# Pairing with a strand of small nuclear ribonucleoprotein G

An exposed β-strand poses a mixed chemical problem: its backbone needs hydrogen-bond partners, its nonpolar side chains need cover, and the charges around it need water or a counterion. This site on small nuclear ribonucleoprotein G, a subunit of the spliceosomal Sm ring, presents all of these to a 76-residue minibinder.

Target sequence: MSKAHPPELKKFMDKKLSLKLNGGRHVQGILRGFDPFMNLVIDECVEMNNIGMVVIGGDSIIMLEALERV

Starting binder: SPASVVRRFGPEDVRNVDDLRRAVRERLLPRLSPEDRERADRLLEMLLERLGDQRFDEDPLIVEVDAGLVRVRRVQ

Predicted structure:
């Protein structure tokens, strides 16, 4: 099953996403950027009241879901 | 799977993006395998580009790094 391709990621720009990552980790945040390899820049990534910026490697993403209408 | 490397940096050590780049490359990346280090470095540069010219003068940072993720957050 293929990951989302960069053209599809344009629809998710500036939207809040939910991401399931390898190792059972789940993160939520706002998509601010991406590259052709589906490396994602996620802002306002909330975990236990801590807010930060994260870059997630494409190979770590199991599932990606928009939490807002795209 | 490789364990992530997590480290706290005070404002005396990291005050800007150039300090952050240096700290991560010198203090965190060497703790990863060479292959994981290269992947993490690419993610680091993406993160630094988005941070632009931000300053961290007053808050310590928590930095987490592995081959699939680079995260920076401020400690309030």
């Amino acid at each position: 099953m293929s990951k989302a391709h960069p053209p599809e990621l344009k629809k998710f720009m500036d939207k809040k996403l939910s991401l399931k990552l390898n190792g059972g980790r789940h993160v939520q945040g706002i998509l601010r950027g991406f590259d052709p390899f589906m490396n994602l820049v996620i802002d306002e990534c909330v975990e236990m009241n801590n807010i930060g910026m994260v870059v997630i490697g494409g190979d770590s993403i199991i599932m990606l879901e928009a939490l807002e209408r795209v | 799977s490789p364990a992530s490397v997590v480290r706290r940096f005070g404002p005396e050590d990291v005050r800007n993006v150039d300090d952050l780049r240096r700290a991560v490359r010198e203090r965190l990346l060497p703790r990863l395998s060479p292959e994981d280090r290269e992947r993490a470095d690419r993610l680091l540069e993406m993160l630094l580009e988005r941070l632009g010219d931000q300053r961290f003068d007053e808050d310590p940072l928590i930095v987490e790094v592995d081959a699939g993720l680079v995260r920076v957050r401020r400690v309030q």

At the start, binder strand 3 pairs with the target, Val70 making backbone hydrogen bonds with target Val55 and Val72 with target Met53. Binder helix 2 lays Leu43, Met46, Leu47 and Arg50 across the adjoining surface. All structures and binding effects here are computed predictions, with no experimental measurement behind them. Each round modifies the best design so far, the incumbent, and is compared with it.

## Helix 2 and the loop before strand 3

Round 1 introduces M46Y/G68I, and predicted binding is weaker. In the incumbent, binder Met46 lies against target Asp35, Asn39 and Val55, while the backbone of binder Gly68 hydrogen-bonds to target Gly57 and Ser60. The variant cannot be placed reliably. A rigid ring may fit poorly where methionine bends, or a β-branched residue may strain the loop. Neither substitution is kept.

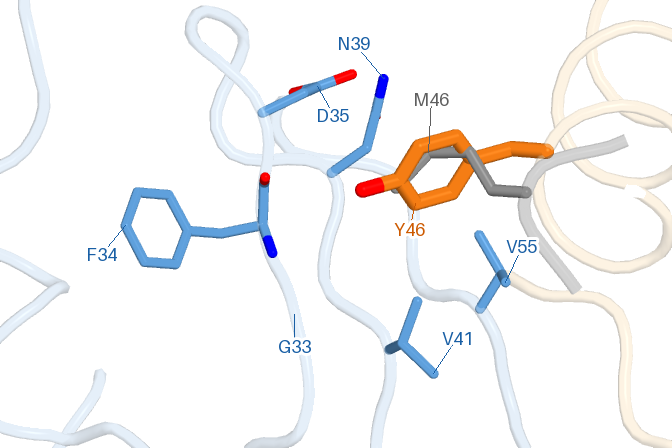
Binder M46Y near target Asp35, Asn39 and Val55, with the old side chain gray, the new one orange and target residues blue. Throughout, dashed lines are the polar contacts of just the one model drawn; a bond that most other predictions lack is treated as absent in the text.

Round 2 makes L43V/M46R, and the design is far less likely to bind, by the model. Binder Leu43 originally covers target Asn39, Val55 and Gly57; no dependable complex emerges after the change. Valine has less reach and arginine brings charge beside target Val55, so either could spoil the nonpolar packing. The starting design stays.

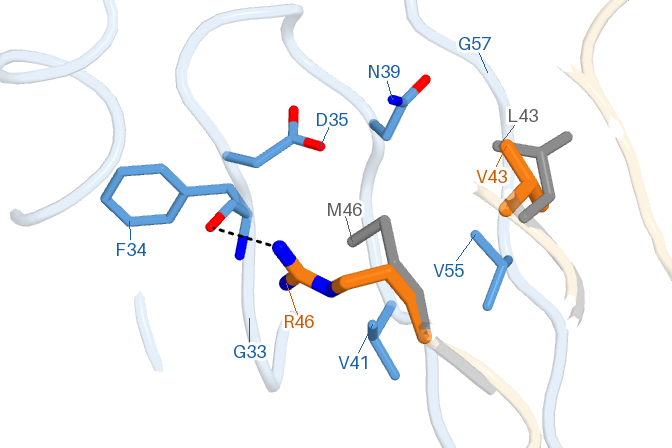
Binder L43V/M46R beside target Asp35, Asn39, Val55 and Gly57.

With E64D in round 3, predicted affinity is about the same. The shorter acid on binder strand 2 keeps the salt bridge to target Arg25, and binder Asp66 joins it. Meanwhile binder Arg71 loses its bridge to target Glu47, and binder Arg73 its hydrogen bond to target Asn50. Gains and losses may cancel, and Glu64 is retained.

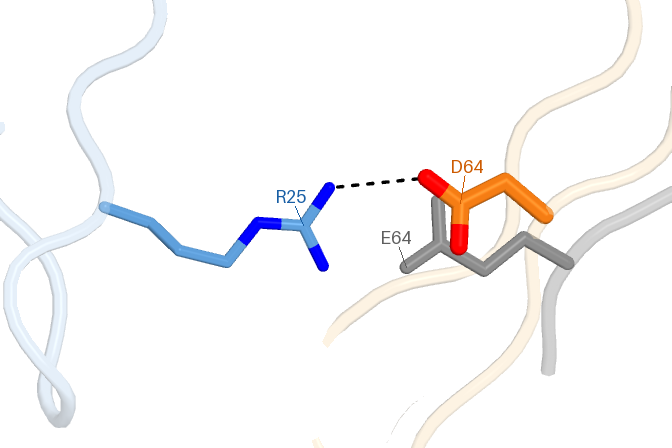
Binder E64D next to target Arg25.

Round 4, L47Y/V70L, leaves predicted binding essentially unchanged. Binder Tyr47 still touches target Met53 and Val55 but lacks leucine's contact with Val54. Binder Leu70 preserves the pairing with target Val55, which uses only main-chain atoms. Elsewhere, binder Arg42 gains a salt bridge to target Asp35, while binder Val72 loses its backbone bond to target Met53. The pair appears tolerated but is not adopted.

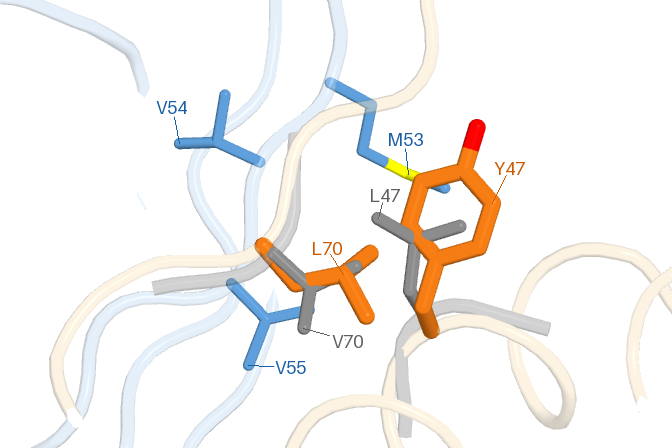
Binder L47Y/V70L with target Met53, Val54 and Val55.

## Strand 3 and the far end of helix 2

In round 5, L69P/R73K is predicted to weaken binding greatly. Beforehand, binder Leu69 rests on target Val54 and binder Arg73 hydrogen-bonds to target Asn50; afterwards, the binding geometry is uncertain. Proline lacks an amide hydrogen and restricts the backbone, making it the likelier cause within a strand, although the lysine is not tested separately. Both are dropped.

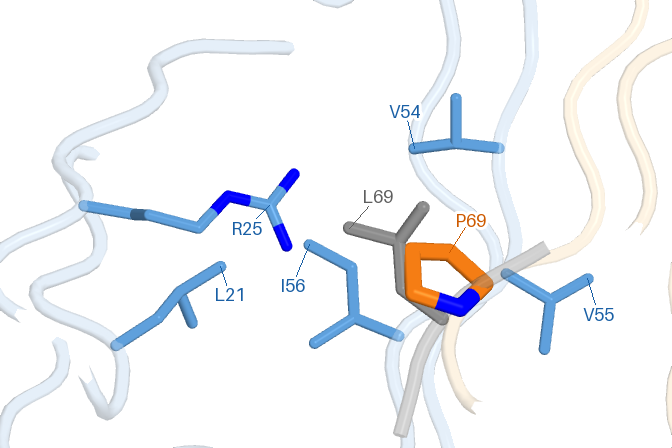
Binder L69P near target Val54, Val55 and Ile56.

Round 6 brings A67E/V72I, which is expected neither to help nor to hurt. Binder position 67 makes no lasting target contact as either residue. Binder Ile72, β-branched and suited to a strand like valine, maintains the backbone bond to target Met53. That conserved pairing may explain the level result, and the incumbent stands.

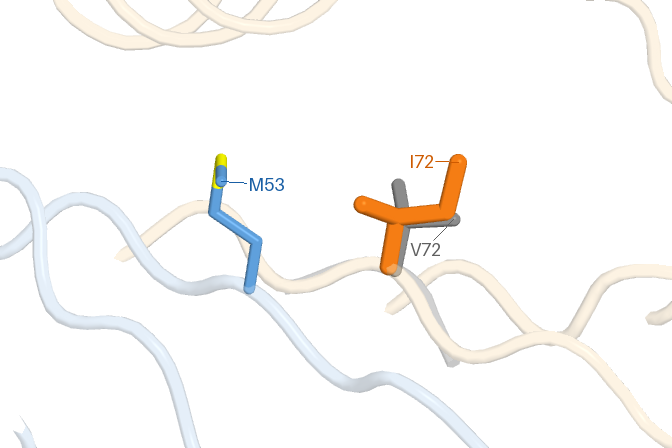
Binder V72I beside target Met53.

Round 7 makes R50H/I62E, and predicted affinity is much higher. Binder His50 lies against target Arg32, Val41 and Met53 as arginine does, but gives up the hydrogen bond to the Arg32 backbone. Binder position 62 has no persistent contact before or after. Removing a positive charge beside target Arg32 could help, but the contacts alone do not explain the gain, and neither substitution is isolated. Both enter the new incumbent.

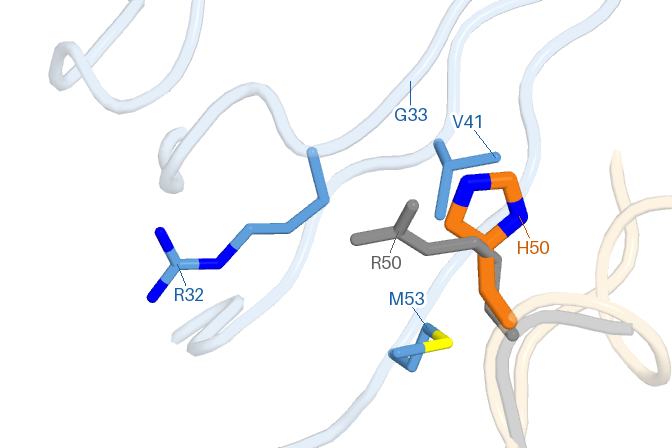
Binder R50H among target Arg32, Val41 and Met53.

After G68E/R71Y in round 8, predicted binding is much weaker. The incumbent's Arg71 touches target Val54 and bridges to Glu47, though it sits close to the like charge of target Arg25. The variant yields no trustworthy arrangement. Tyrosine's bulk or a glutamate in the loop that bonds to target Gly57 could be responsible, and the pair is discarded.

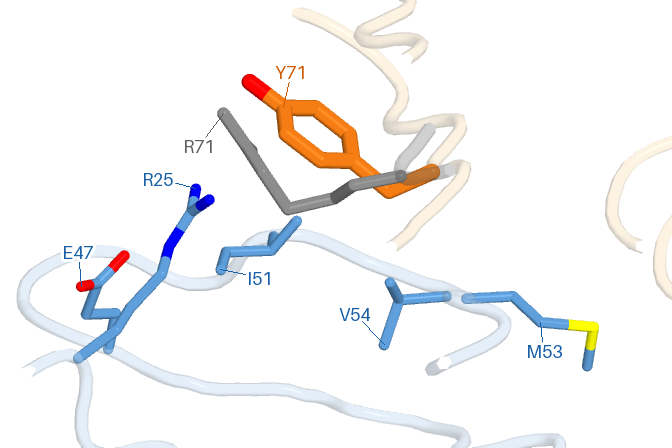
Binder R71Y near target Arg25, Glu47 and Val54.

Round 9 tests H50A/L69A, which is expected to hurt binding. Binder Ala50 still reaches target Val41 and Met53 but no longer Arg32, and binder Ala69 only grazes target Val54, Val55 and Ile56. Both truncations probably leave less surface buried. The binder keeps His50 and Leu69.

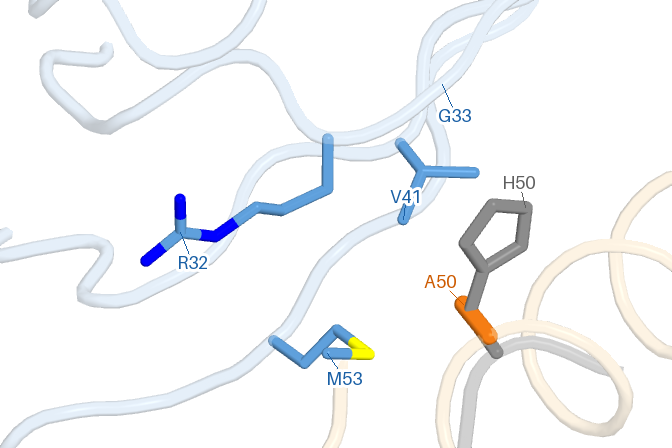
Binder H50A with target Arg32, Val41 and Met53.

## The helix face over target Val55

L43P, alone in round 10, lowers predicted affinity. Binder Pro43 retains contact with target Val55 but loses Asn39 and Gly57, and binder His50 slips away from target Arg32. Proline offers less reach than leucine and interrupts helical hydrogen bonding, which may account for effects further along the helix. Leucine stays.

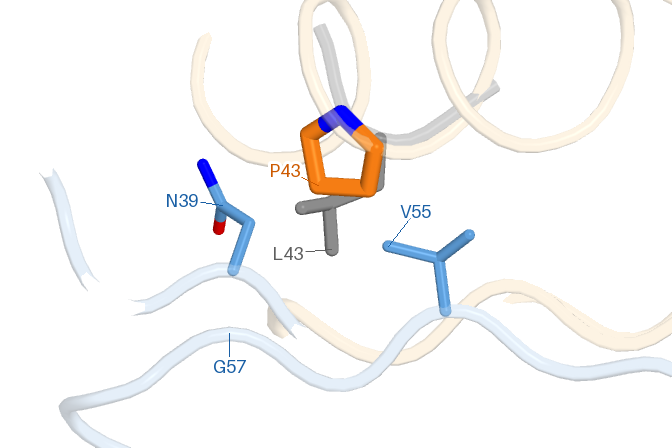
Binder L43P beside target Asn39, Val55 and Gly57.

Round 11 combines M46E/L69E, and the model finds binding far less likely. In the incumbent, Met46 spreads across target Phe34, Asp35, Asn39, Val41 and Val55, and binder Leu69 covers target Val54. No clear docking remains to inspect. Burying carboxylates at these positions would plausibly be costly, and Glu46 could also repel target Asp35. Neither is carried forward.

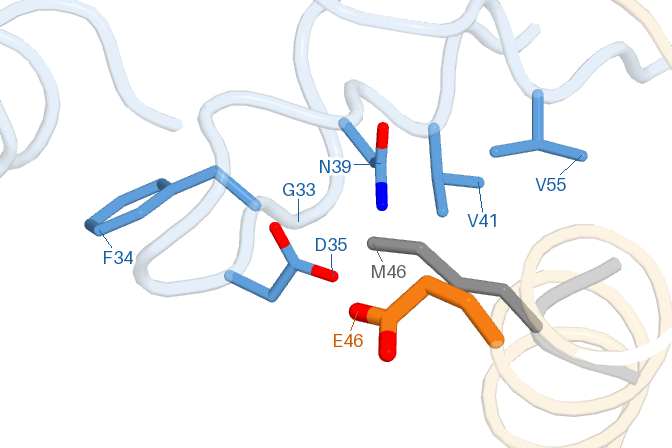
Binder M46E near target Phe34, Asp35, Asn39, Val41 and Val55.

For L43S/L47M in round 12, predicted affinity is much lower. These binder leucines together cover target Asn39, Gly57 and the stretch from Met53 to Val55, and without them the model settles on no reliable placement. Small, polar serine probably removes useful nonpolar cover, though a contribution from the more flexible methionine cannot be excluded. The incumbent is unchanged.

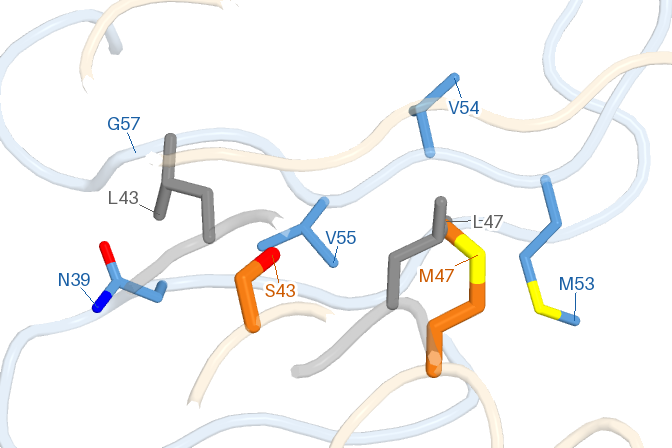
Binder L43S/L47M with target Asn39, Met53, Val54, Val55 and Gly57.

## The charged side of strand 3 and the adjoining loop

Round 13 reverses a charge with R73E, and predicted binding is weaker. Binder Glu73 keeps arginine's contact with target Asn50, adds a hydrogen bond to it and touches Gly52. However, it also sits near target Glu47, and repulsion between the acids may outweigh the added contacts. Arg73 is retained.

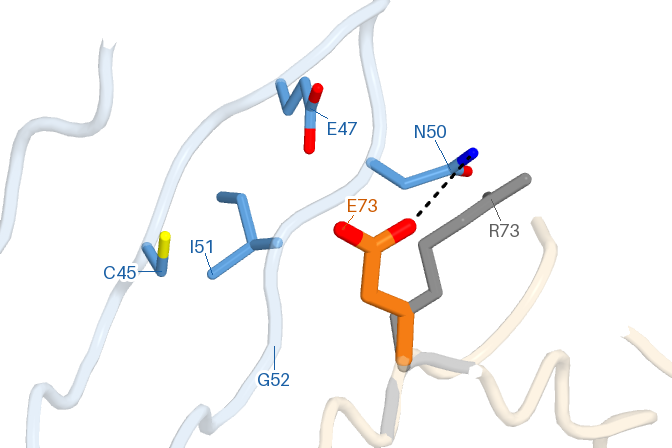
Binder R73E near target Glu47, Asn50 and Gly52.

In round 14, R71G is predicted to strengthen binding. Binder Gly71 merely brushes target Met53 and Val54, and the salt bridge to target Glu47 disappears, as does some packing by binder Leu47 and His50. The positive charge beside target Arg25 also goes, and binder Arg73 gains contact with target Ile51. Relief of repulsion is a plausible reason; tyrosine removes the same charge in round 8, but is bulky and comes with another substitution. Gly71 joins the incumbent.

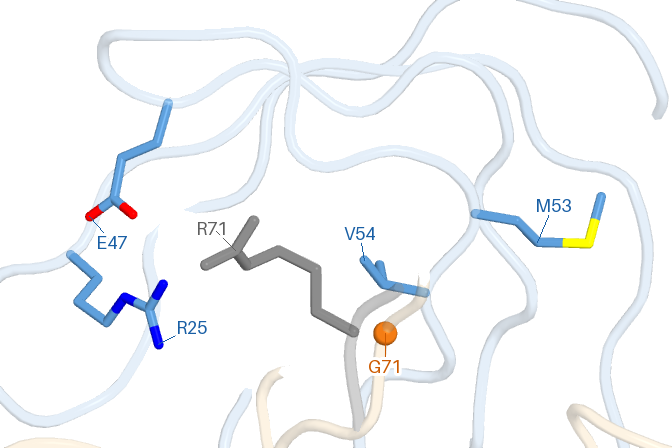
Binder R71G with target Arg25, Glu47, Met53 and Val54.

Round 15 applies M46R/G68E, which is expected to hurt binding badly. Binder Arg46 forms a salt bridge with target Asp35 and still touches Val55, but loses methionine's contacts with Phe34, Asn39 and Val41. Binder Glu68 keeps the backbone bond to target Gly57, touches Leu21 and Ser60, and hydrogen-bonds to the Gly23 backbone. Binder Glu64 loses its bridge to target Arg25. The new polar contacts apparently cannot repay these losses, and the pair is set aside.

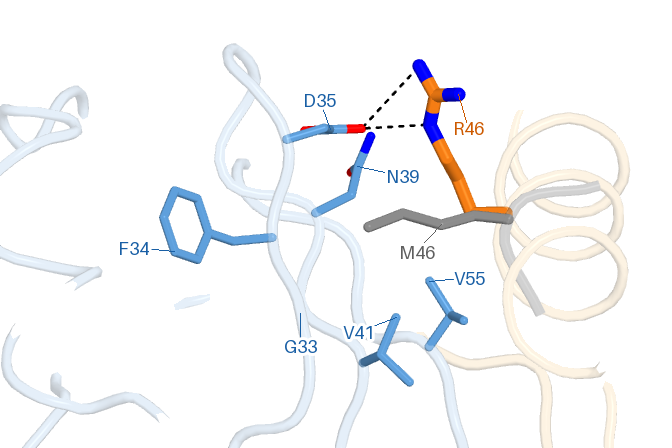
Binder M46R among target Phe34, Asp35, Asn39, Val41 and Val55.

Round 16 introduces R8E/G68D, and predicted affinity is higher. Binder position 8, on strand 1, makes no sustained target contact either way. Binder Asp68 preserves the backbone bond to target Gly57 and now rests against Ser60. Binder His50 regains target Arg32 and Met53, although binder Glu64 comes near the like charge of target Glu47. A short acid may suit the loop beside Ser60, but the charge change at position 8 could also contribute. Both are kept.

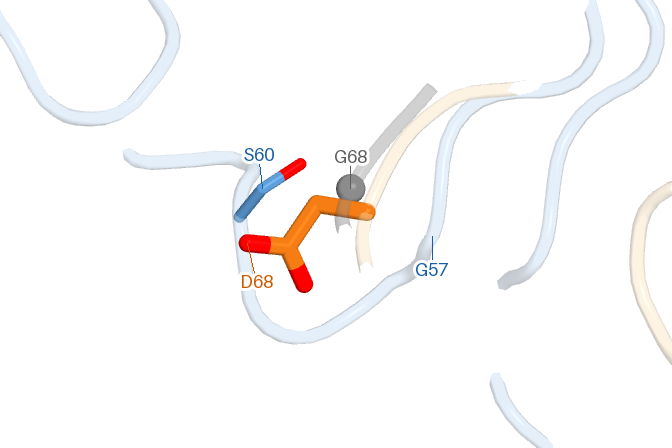
Binder G68D beside target Gly57 and Ser60.

## The whole interface

The best design overall carries R8E/R50H/I62E/G68D/R71G. Its predicted binding is much stronger than that of the starting design, and its interface is modelled with confidence.

Final binder: SPASVVREFGPEDVRNVDDLRRAVRERLLPRLSPEDRERADRLLEMLLEHLGDQRFDEDPLEVEVDADLVGVRRVQ

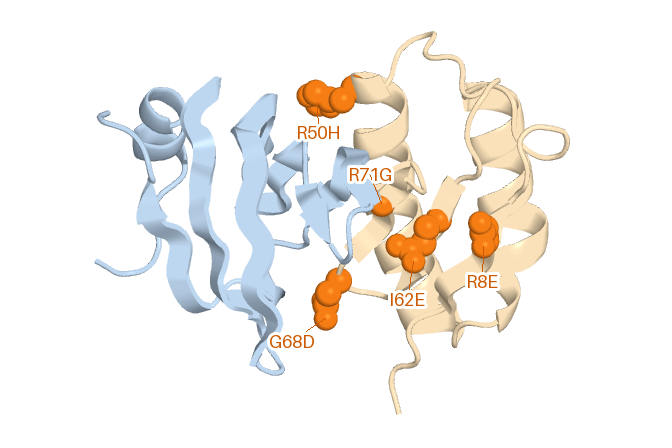
The final complex, with the target pale blue, the binder pale orange and side chains that differ from the start as orange spheres.

The predictions favor a binder that combines strand pairing with nonpolar cover. The backbones of binder Asp68, Val70, Val72 and Arg74 pair with target Gly57, Val55, Met53 and Ile51, respectively. Binder Leu43, Met46 and Leu47 gather around target Val55, while binder Leu51 meets target Met53 and binder Leu69 covers target Val54. Sizeable hydrophobic side chains are preferred here, particularly leucine at 43 and 69 and flexible methionine at 46, with some latitude at 47, 70 and 72.

Around this core, the favored binder has histidine at 50 beside target Arg32, an acid at 64 for target Arg25, aspartate at 68 beside target Ser60, glycine at 71, and arginine at 73, which now bridges to target Glu47. The predictions argue against proline in the contacting helix or strand, charge at binder 46 or 69, smaller residues at 43 or 69, and an acid at 73. Only L43P, E64D, R71G and R73E are tested alone, so the remaining preferences are less certain.